Q: The target is an acylphosphatase from Actinomycetes: MSTQVRALIWVEGTVQGVGYRWWVTQHAERLGLVGHARNLSDGRVEIEAQGGSEAVQELIDMVTERRPRARRPGYTTGFLVEHHPPRPRAAGFHPW

The starting nanobody, numbered sequentially like the target, is: QVQLQESGGGLVQAGGSLRLSCAASRSISNFYSMNWYRQPPGMQRELVATIKVSGRTKYADSVKGRFTISRDRARNTVYLQMNSLKPEDTGVYYCNAEQGGFSNSREYDYWGQGTQVTVSS

Predicted structure:
């Protein structure tokens, strides 16, 4: 079993109002991740992803790749990735 | 501007080990990837190892199992552990950071000055 990890990702670009949060949520659910994808007032999308290390790596790759393997809505111009300790009561992935 | 400074090169006997370091002047959490390239004498620069912001790694076939790329995010530093060195590993080793931003016409990369690695037989 892979080690539980947690990442926070802030994505910049044309990422609000284009289906981006739903795209993130669909892939996070497929990967068995818990967390959220949330529009911020400054135009960024905040993503929290917790789960097995390979699943979290895959989601990070999907949102940070310049040439996405899956169709990714919008247009990404930058990001920041932070790693944090897992939260013990996290459940579900929420497209807030 | 981002500055990258390599260190750890030198002369080593075949079969030996070296660890290269690349210190970045700002957070490596914003780059798509940090990479090691090498330029053997009289040859073109070639990709040796990659670490993506996700932590995922990739290696050239010629170094798989012998070299390990790693990072220390708190120190903004990327490492290349080189084991079981061979004379064909001789060259100038360069650190490279791929800046984020989706631009099909131009990619903004940063390069270090290089550090010489010489493997004697």
């Amino acid at each position: 079993m892979s080690t539980q990890v947690r990442a926070l990702i802030w994505v910049e670009g044309t990422v609000q109002g284009v289906g981006y949060r739903w795209w993130v949520t669909q892939h996070a659910e497929r990967l068995g991740l818990v967390g959220h994808a949330r529009n911020l007032s400054d135009g960024r999308v905040e993503i929290e992803a917790q789960g097995g290390s390979e699943a979290v790596q895959e989601l990070i790759d999907m949102v940070t790749e310049r040439r996405p393997r899956a169709r990714r809505p919008g247009y990404t111009t930058g990001f920041l990735v932070e790693h944090h300790p897992p939260r013990p009561r996290a459940a579900g992935f929420h497209p807030w | 501007q981002v500055q990258l400074q390599e260190s750890g090169g030198g002369l080593v006997q075949a079969g030996g080990s070296l660890r290269l370091s690349c210190a970045a002047s700002r957070s490596i959490s914003n780059f798509y990837s940090m990479n090691w390239y090498r330029q053997p004498p009289g040859m073109q620069r070639e990709l040796v190892a990659t670490i993506k912001v996700s932590g995922r790694t990739k290696y050239a076939d010629s170094v798989k199992g012998r070299f390990t790329i790693s990072r220390d995010r708190a120190r903004n530093t990327v490492y290349l552990q080189m084991n079981s060195l061979k004379p064909e590993d001789t060259g100038v080793y360069y650190c490279n950071a791929e800046q984020g931003g989706f631009s099909n016409s131009r990619e903004y990369d940063y390069w270090g000055q290089g550090t010489q690695v010489t493997v004697s037989s």

All structures and binding changes here are computed predictions, unconfirmed by measurement.

What happens with Y32->E in CDR1 and Y108->E in CDR3? Y32 rests on target T64, while Y108 has no steady contact.

A: Predicted binding is about the same, so the starting design remains the template for further replacements. E32 lies against target E65 and hydrogen-bonds to R66's backbone, E108 grazes R66, and binder K52 gains a salt bridge to D61. These gains may only offset the lost tyrosine packing.

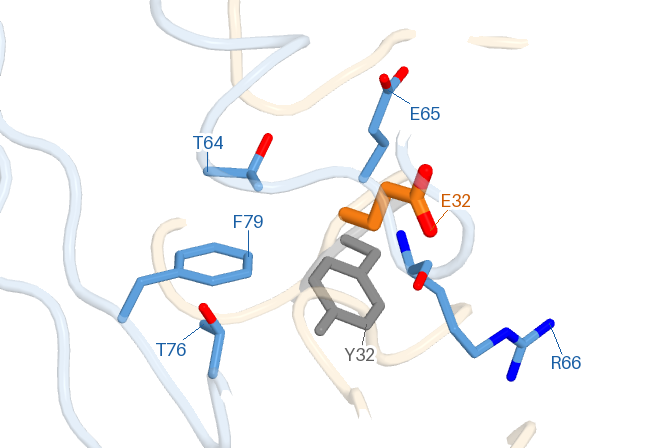
Y32->E near target T64, E65 and R66, with the old side chain gray, the new one orange and target residues blue. The close-ups each come from a single predicted structure, whose polar contacts are dashed; a bond that most other predictions lack is treated as absent in the text.

Q: Next are S29->T in CDR1 and V53->I in CDR2. S29 pairs backbones with target strand residue V81 and adds a side-chain hydrogen bond; V53 sits against T64, F79 and V81.

A: This mutant is predicted to bind much worse, with no reliable pose. Each replacement adds just one carbon, so either site may be a tight fit.

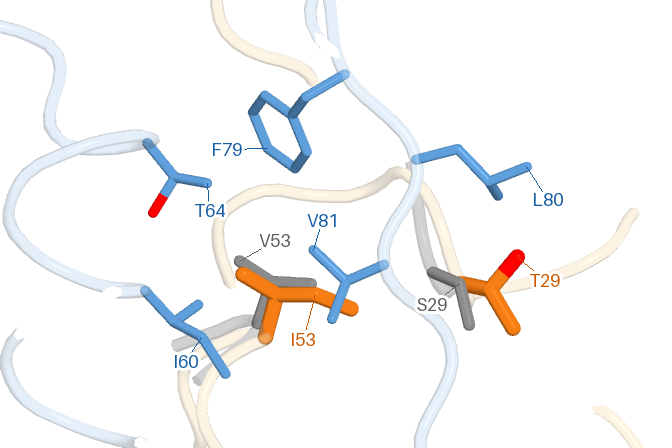
V53->I and S29->T near target T64, F79 and V81.

Q: What about S29->L, at that V81 contact, with S103->F in CDR3, where serine skims target Y75?

A: It is a far poorer predicted binder, and its placement is uncertain. Either bulky side chain might crowd the target's strands.

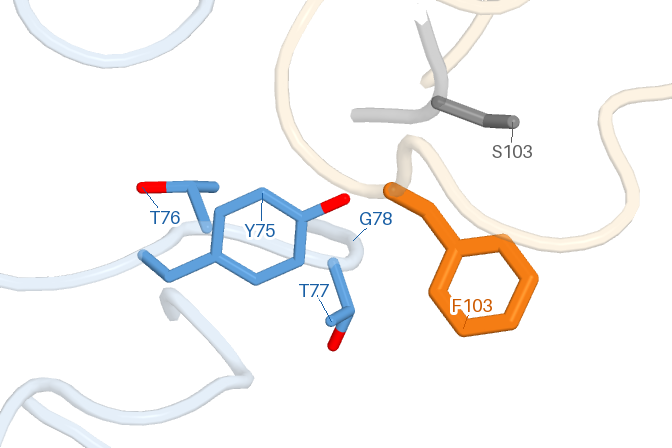
S103->F near target Y75 and T76.

Q: And V53->I with N30->I? In CDR1, N30 hydrogen-bonds to the backbone of target F79.

A: The pair is predicted to bind much worse, without a dependable pose. Both mutants containing I53 fare badly, suggesting little spare room around the valine.

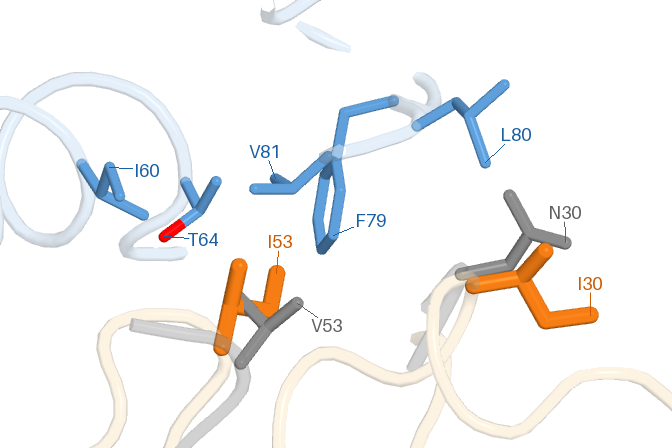
V53->I and N30->I near target T64, F79 and L80.

Q: Suppose N30->I accompanies Y32->E, changing the residues that touch target F79 and T64?

A: This is a better predicted binder and becomes the template. I30 lightly touches target F79 and L80, while the E32 contacts and K52 salt bridge reappear. Since E32 also featured in the neutral mutant, a nonpolar residue beside L80 may be what helps, though position 108 differs too.

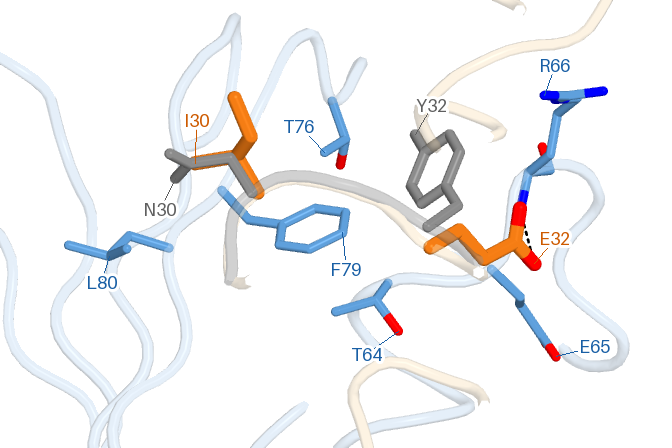
Y32->E and N30->I near target E65, R66, F79 and L80.

Q: How do S29->I, G55->Y in CDR2 and E98->W in CDR3 fare? S29 bonds to target V81, G55 grazes Q57, and E98 now only brushes R66.

A: They are predicted to bind far worse, and no clear pose emerges. All three add bulk, so crowding is plausible but hard to locate.

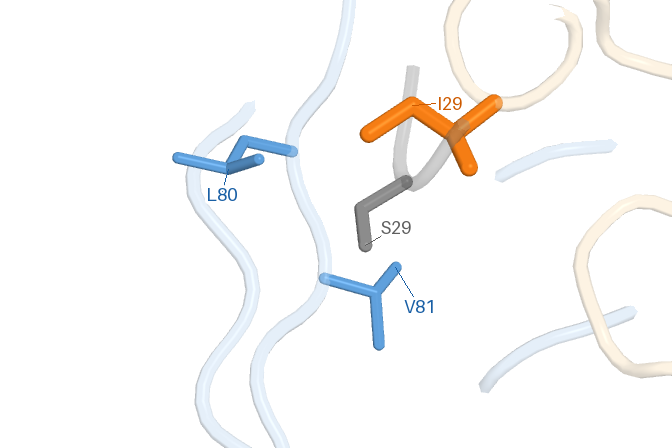
S29->I near target L80 and V81.

Q: Within CDR2, consider V53->N, G55->D and R56->H. V53 meets target T64, F79 and V81, G55 skims Q57, and R56 forms salt bridges with E58 and D61 on the helix.

A: The result is a much poorer predicted binder with no trustworthy pose. Losing a positive charge and adding a negative one probably suits this acidic helix badly, as would a polar residue against F79.

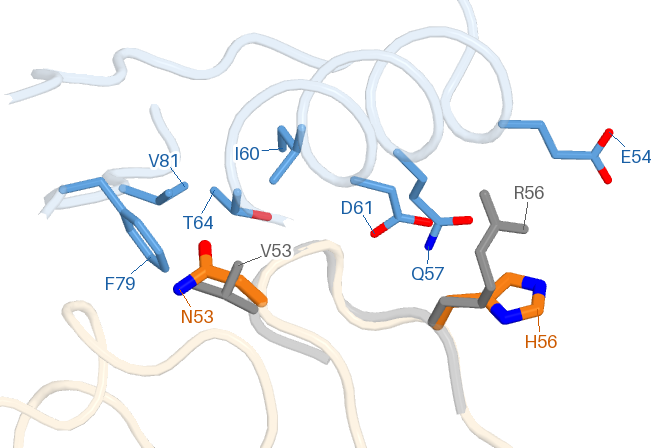
V53->N and R56->H near target D61, T64 and F79.

Q: What of G55->N, beside target Q57, with F102->W in CDR3? F102 leans on target Y75 and pairs backbones with T76.

A: This mutant is predicted to bind much worse. N55 grazes target Q57 and H83; W102 hydrogen-bonds to Y75 and lies on T77 and G78, without the T76 pairing. That loss may matter, though either replacement could cause it.

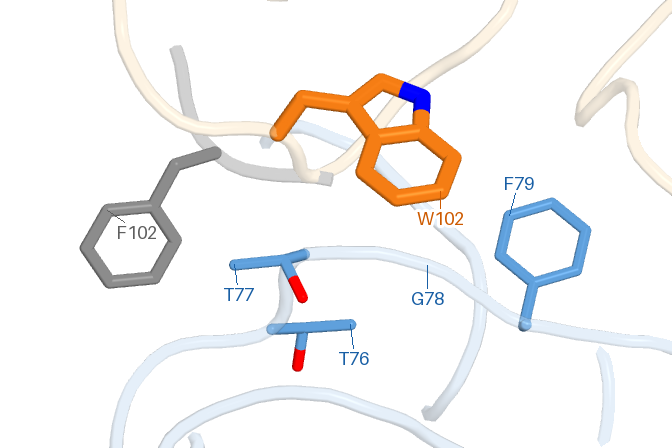
F102->W near target T76, T77 and G78, with the old binder overlaid on the new pose.

Q: Then come V53->L, S54->G and S105->Y. V53 occupies the target's F79 patch; S54, in CDR2, nestles against Q57 and I60 and hydrogen-bonds to D61; S105, in CDR3, brushes R66.

A: Together they are predicted to bind far worse, leaving the pose unresolved. Leucine may fit the valine's space poorly, and glycine has no hydroxyl for D61.

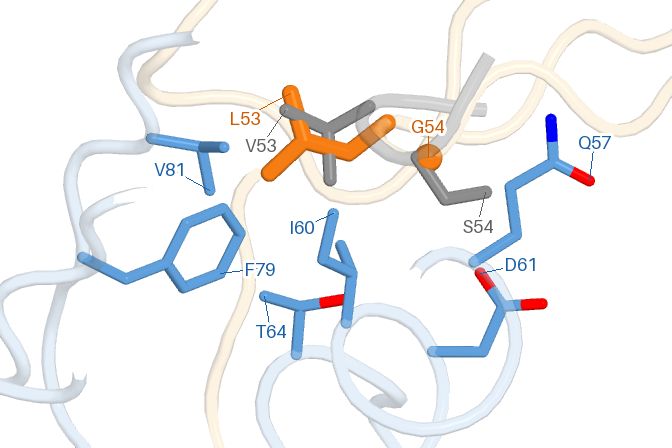
V53->L and S54->G near target I60, D61 and F79.

Q: And R56->K with S103->D? R56 bridges to target E58 and D61, and S103 now skims R66.

A: That makes a poorer predicted binder. K56 reaches only D61, and D103 rests on Y75. Binder E107 gains a salt bridge to target R66, while binder Q99 loses its hydrogen bond there. Arginine's broad charged head probably spans two acids better than lysine can.

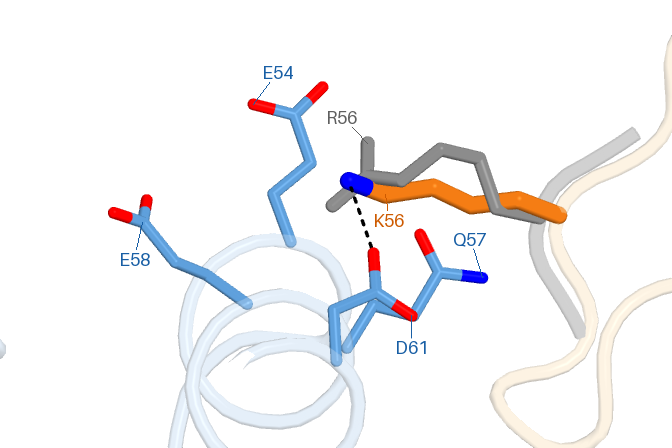
R56->K near target E58 and D61.

Q: What about I30->L, lightly touching target F79 and L80, with S54->K, at Q57, I60 and D61?

A: The mutant is predicted to bind much worse and has no convincing pose. Lysine's charge suits the helix, but its length may not suit the serine's niche.

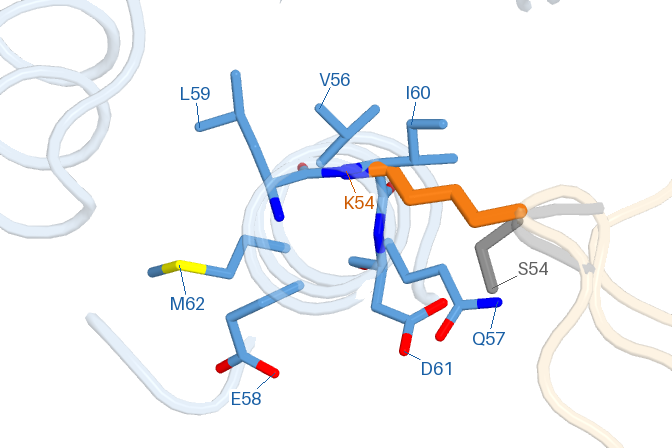
S54->K near target Q57, I60 and D61.

Q: How about S54->Y at that helix site, with D109->G in CDR3? D109 has a salt bridge to target R66.

A: It is predicted to bind worse and adopts a different pose. Y54 contacts target V5, S53, V56, Q57 and H83, hydrogen-bonding to the last two, while G109 has no steady partner. The ring may find room only by displacing the binder.

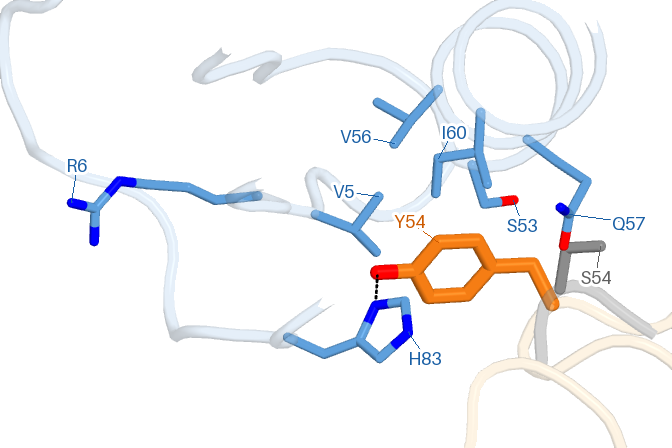
S54->Y near target V5, Q57 and H83, with the old binder overlaid on the new pose.

Q: Next are S29->N, Y108->E and D109->Q. S29 bonds to target V81, Y108 lacks a steady contact, and D109 pairs with R66.

A: This mutant is predicted to bind better and is the new template. N29 keeps the backbone pairing with V81, and E108 takes over the R66 salt bridge as Q109 lets go. Binder F102 gains contact with R66 and binder R106 bonds to T77's backbone, though framework R73 loses a hydrogen bond to target H83. CDR3 may sit more favorably, but no single replacement can be credited.

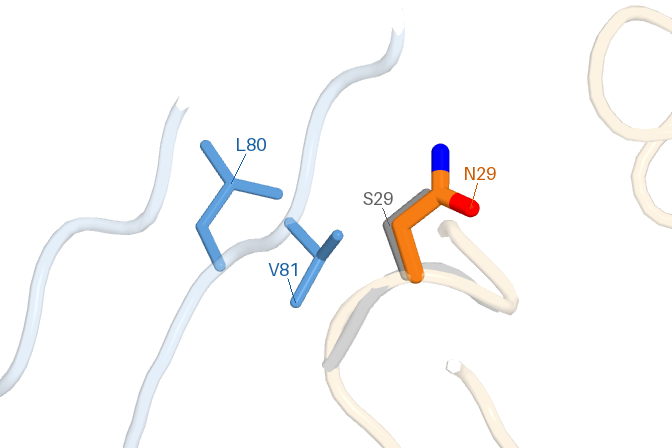
S29->N near target L80 and V81.

Q: What follows from E32->I and G101->L? E32 touches target E65 and R66, bonding to the latter's backbone; G101, in CDR3, skims R66 and T76 through F79.

A: A far poorer predicted binder results. I32 lies on R66 and F79 without that bond, and L101 bonds to R66 and presses on T76. Binder F102 loses its T76 pairing, and K52 its D61 salt bridge. The nonpolar bulk seems to push neighbors out of place.

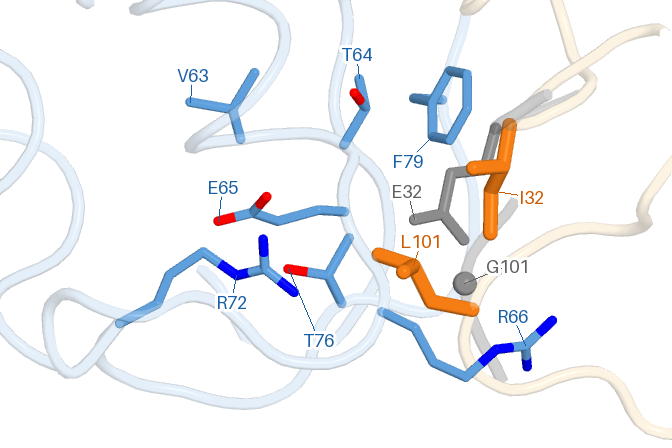
G101->L and E32->I near target R66, T76 and F79.

Q: And S54->D with F102->L? S54 hydrogen-bonds to target D61; F102 lies against R66 and Y75 and pairs with T76.

A: They are predicted to bind much worse, with the pose in doubt. Aspartate could repel D61, and leucine offers no flat ring to R66 and Y75.

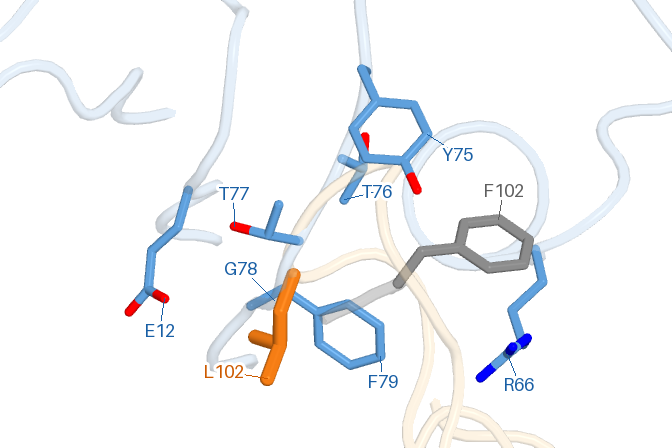
F102->L near target R66, Y75 and T76.

Q: What about F102->W at that site with E98->L? E98 now has no steady contact.

A: The pair gives a better predicted binder, which becomes the template. L98 rests against target R66. W102 keeps the phenylalanine's contacts and adds a hydrogen bond to R66's backbone, as an indole nitrogen can. Tryptophan fared badly alongside N55 on an earlier template, so its value appears to depend on context.

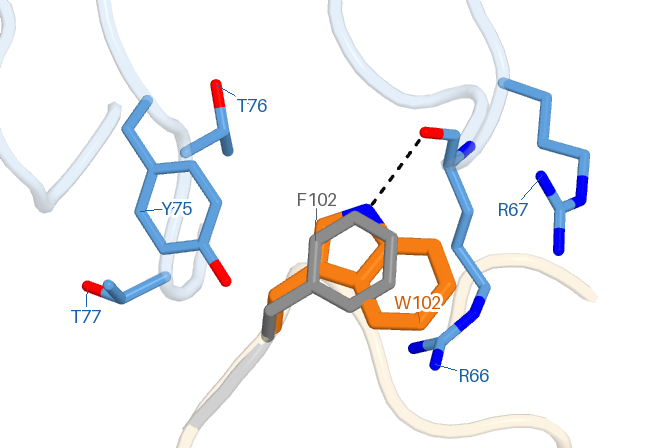
F102->W near target R66, Y75 and T76.

Q: Consider N29->S, I30->R and G101->I. N29 pairs with target V81, I30 rests on L80, and G101's backbone bonds to R66.

A: This one is predicted to bind worse. S29 regains its extra bond to V81, and R30 keeps L80 while adding a salt bridge to target E12. However, I101 only grazes R66, and binder Q99 and W102 lose their bonds to it. A side chain at 101 probably unsettles CDR3.

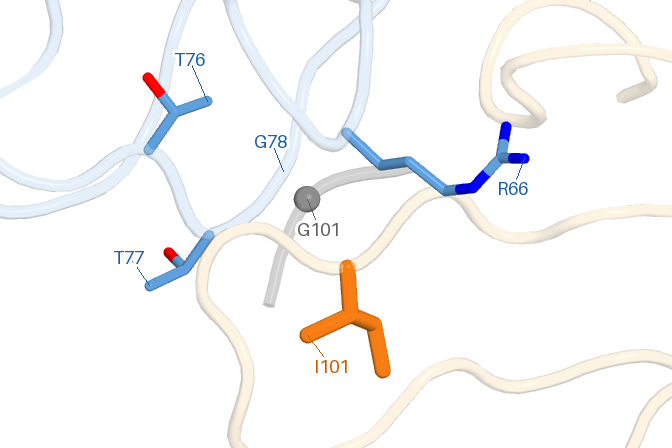
G101->I near target R66 and T76.

Q: How do E32->Q and S54->I fare? E32 meets target E65 and R66; S54 meets Q57, I60 and D61.

A: The mutant is predicted to bind far worse, and its pose shifts. Q32 moves to target F79, and I54 reaches V5, S53 and V56 without bonding to D61. Binder N29 slips from V81 to H83. Extra bulk at 54 may again displace the binder.

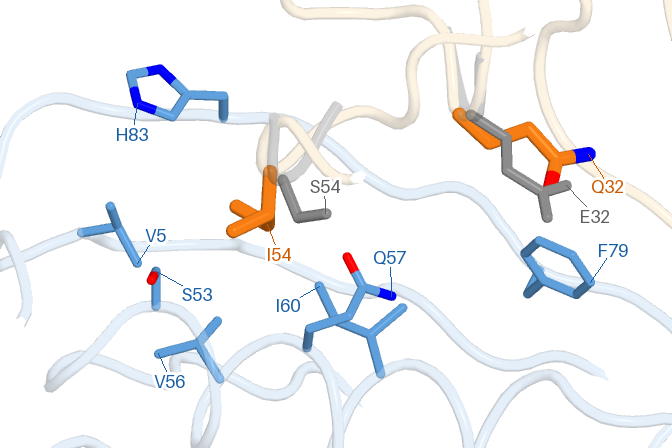
S54->I and E32->Q near target Q57, I60 and F79, with the old binder overlaid on the new pose.

Q: And S27->M in CDR1, with S54->N and R56->S? S27 brushes target L80, while S54 and R56 hold the helix at D61.

A: This is a much poorer predicted binder, lacking a reliable pose. Removing the arginine's salt bridges while altering the serine probably loosens CDR2's hold.

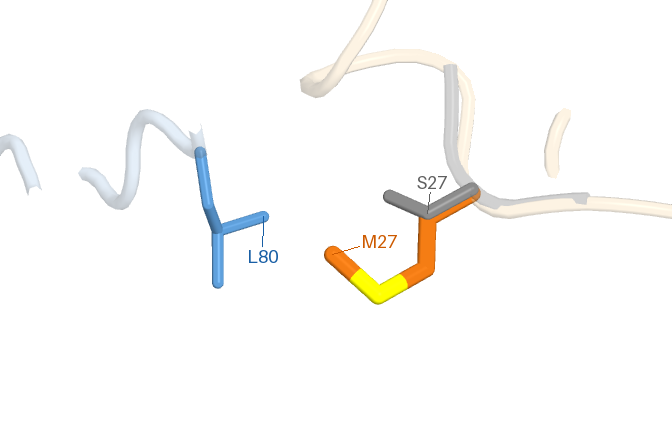
S27->M near target L80.

Q: Which design is best overall?

A: The template carrying S29->N, N30->I, Y32->E, E98->L, F102->W, Y108->E and D109->Q is predicted to bind far better than the start, with a confidently modelled interface. Its sequence is: QVQLQESGGGLVQAGGSLRLSCAASRSINIFESMNWYRQPPGMQRELVATIKVSGRTKYADSVKGRFTISRDRARNTVYLQMNSLKPEDTGVYYCNALQGGWSNSREEQYWGQGTQVTVSS

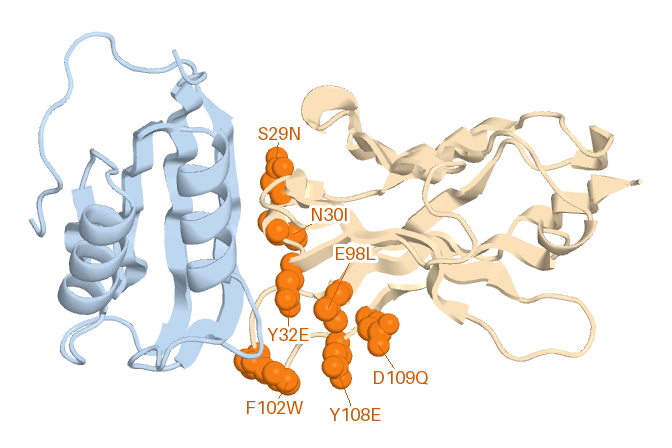
The final complex, with the target pale blue, the binder pale orange and changed side chains as orange spheres.

Q: What does this target want from a binder?

A: Against its acidic helix, the predictions favor positive K52 and R56 for D61 and E58, a small hydroxyl at 54, and compact nonpolar V53 against T64, F79 and V81. Along the strand, they favor backbone pairing from a small polar residue at 29 to V81, with isoleucine at 30 on L80.

Around target R66, they favor backbone hydrogen bonds involving binder E32, Q99, G101 and W102, packing from L98 and a salt bridge from E108. The aromatic residue at 102 should also cover Y75 and keep its pairing with T76.

They disfavor replacing V53, S54, R56 or the glycines at 55 and 101, and placing branched nonpolar residues at 29. Because replacements came in groups, these individual preferences remain inferences.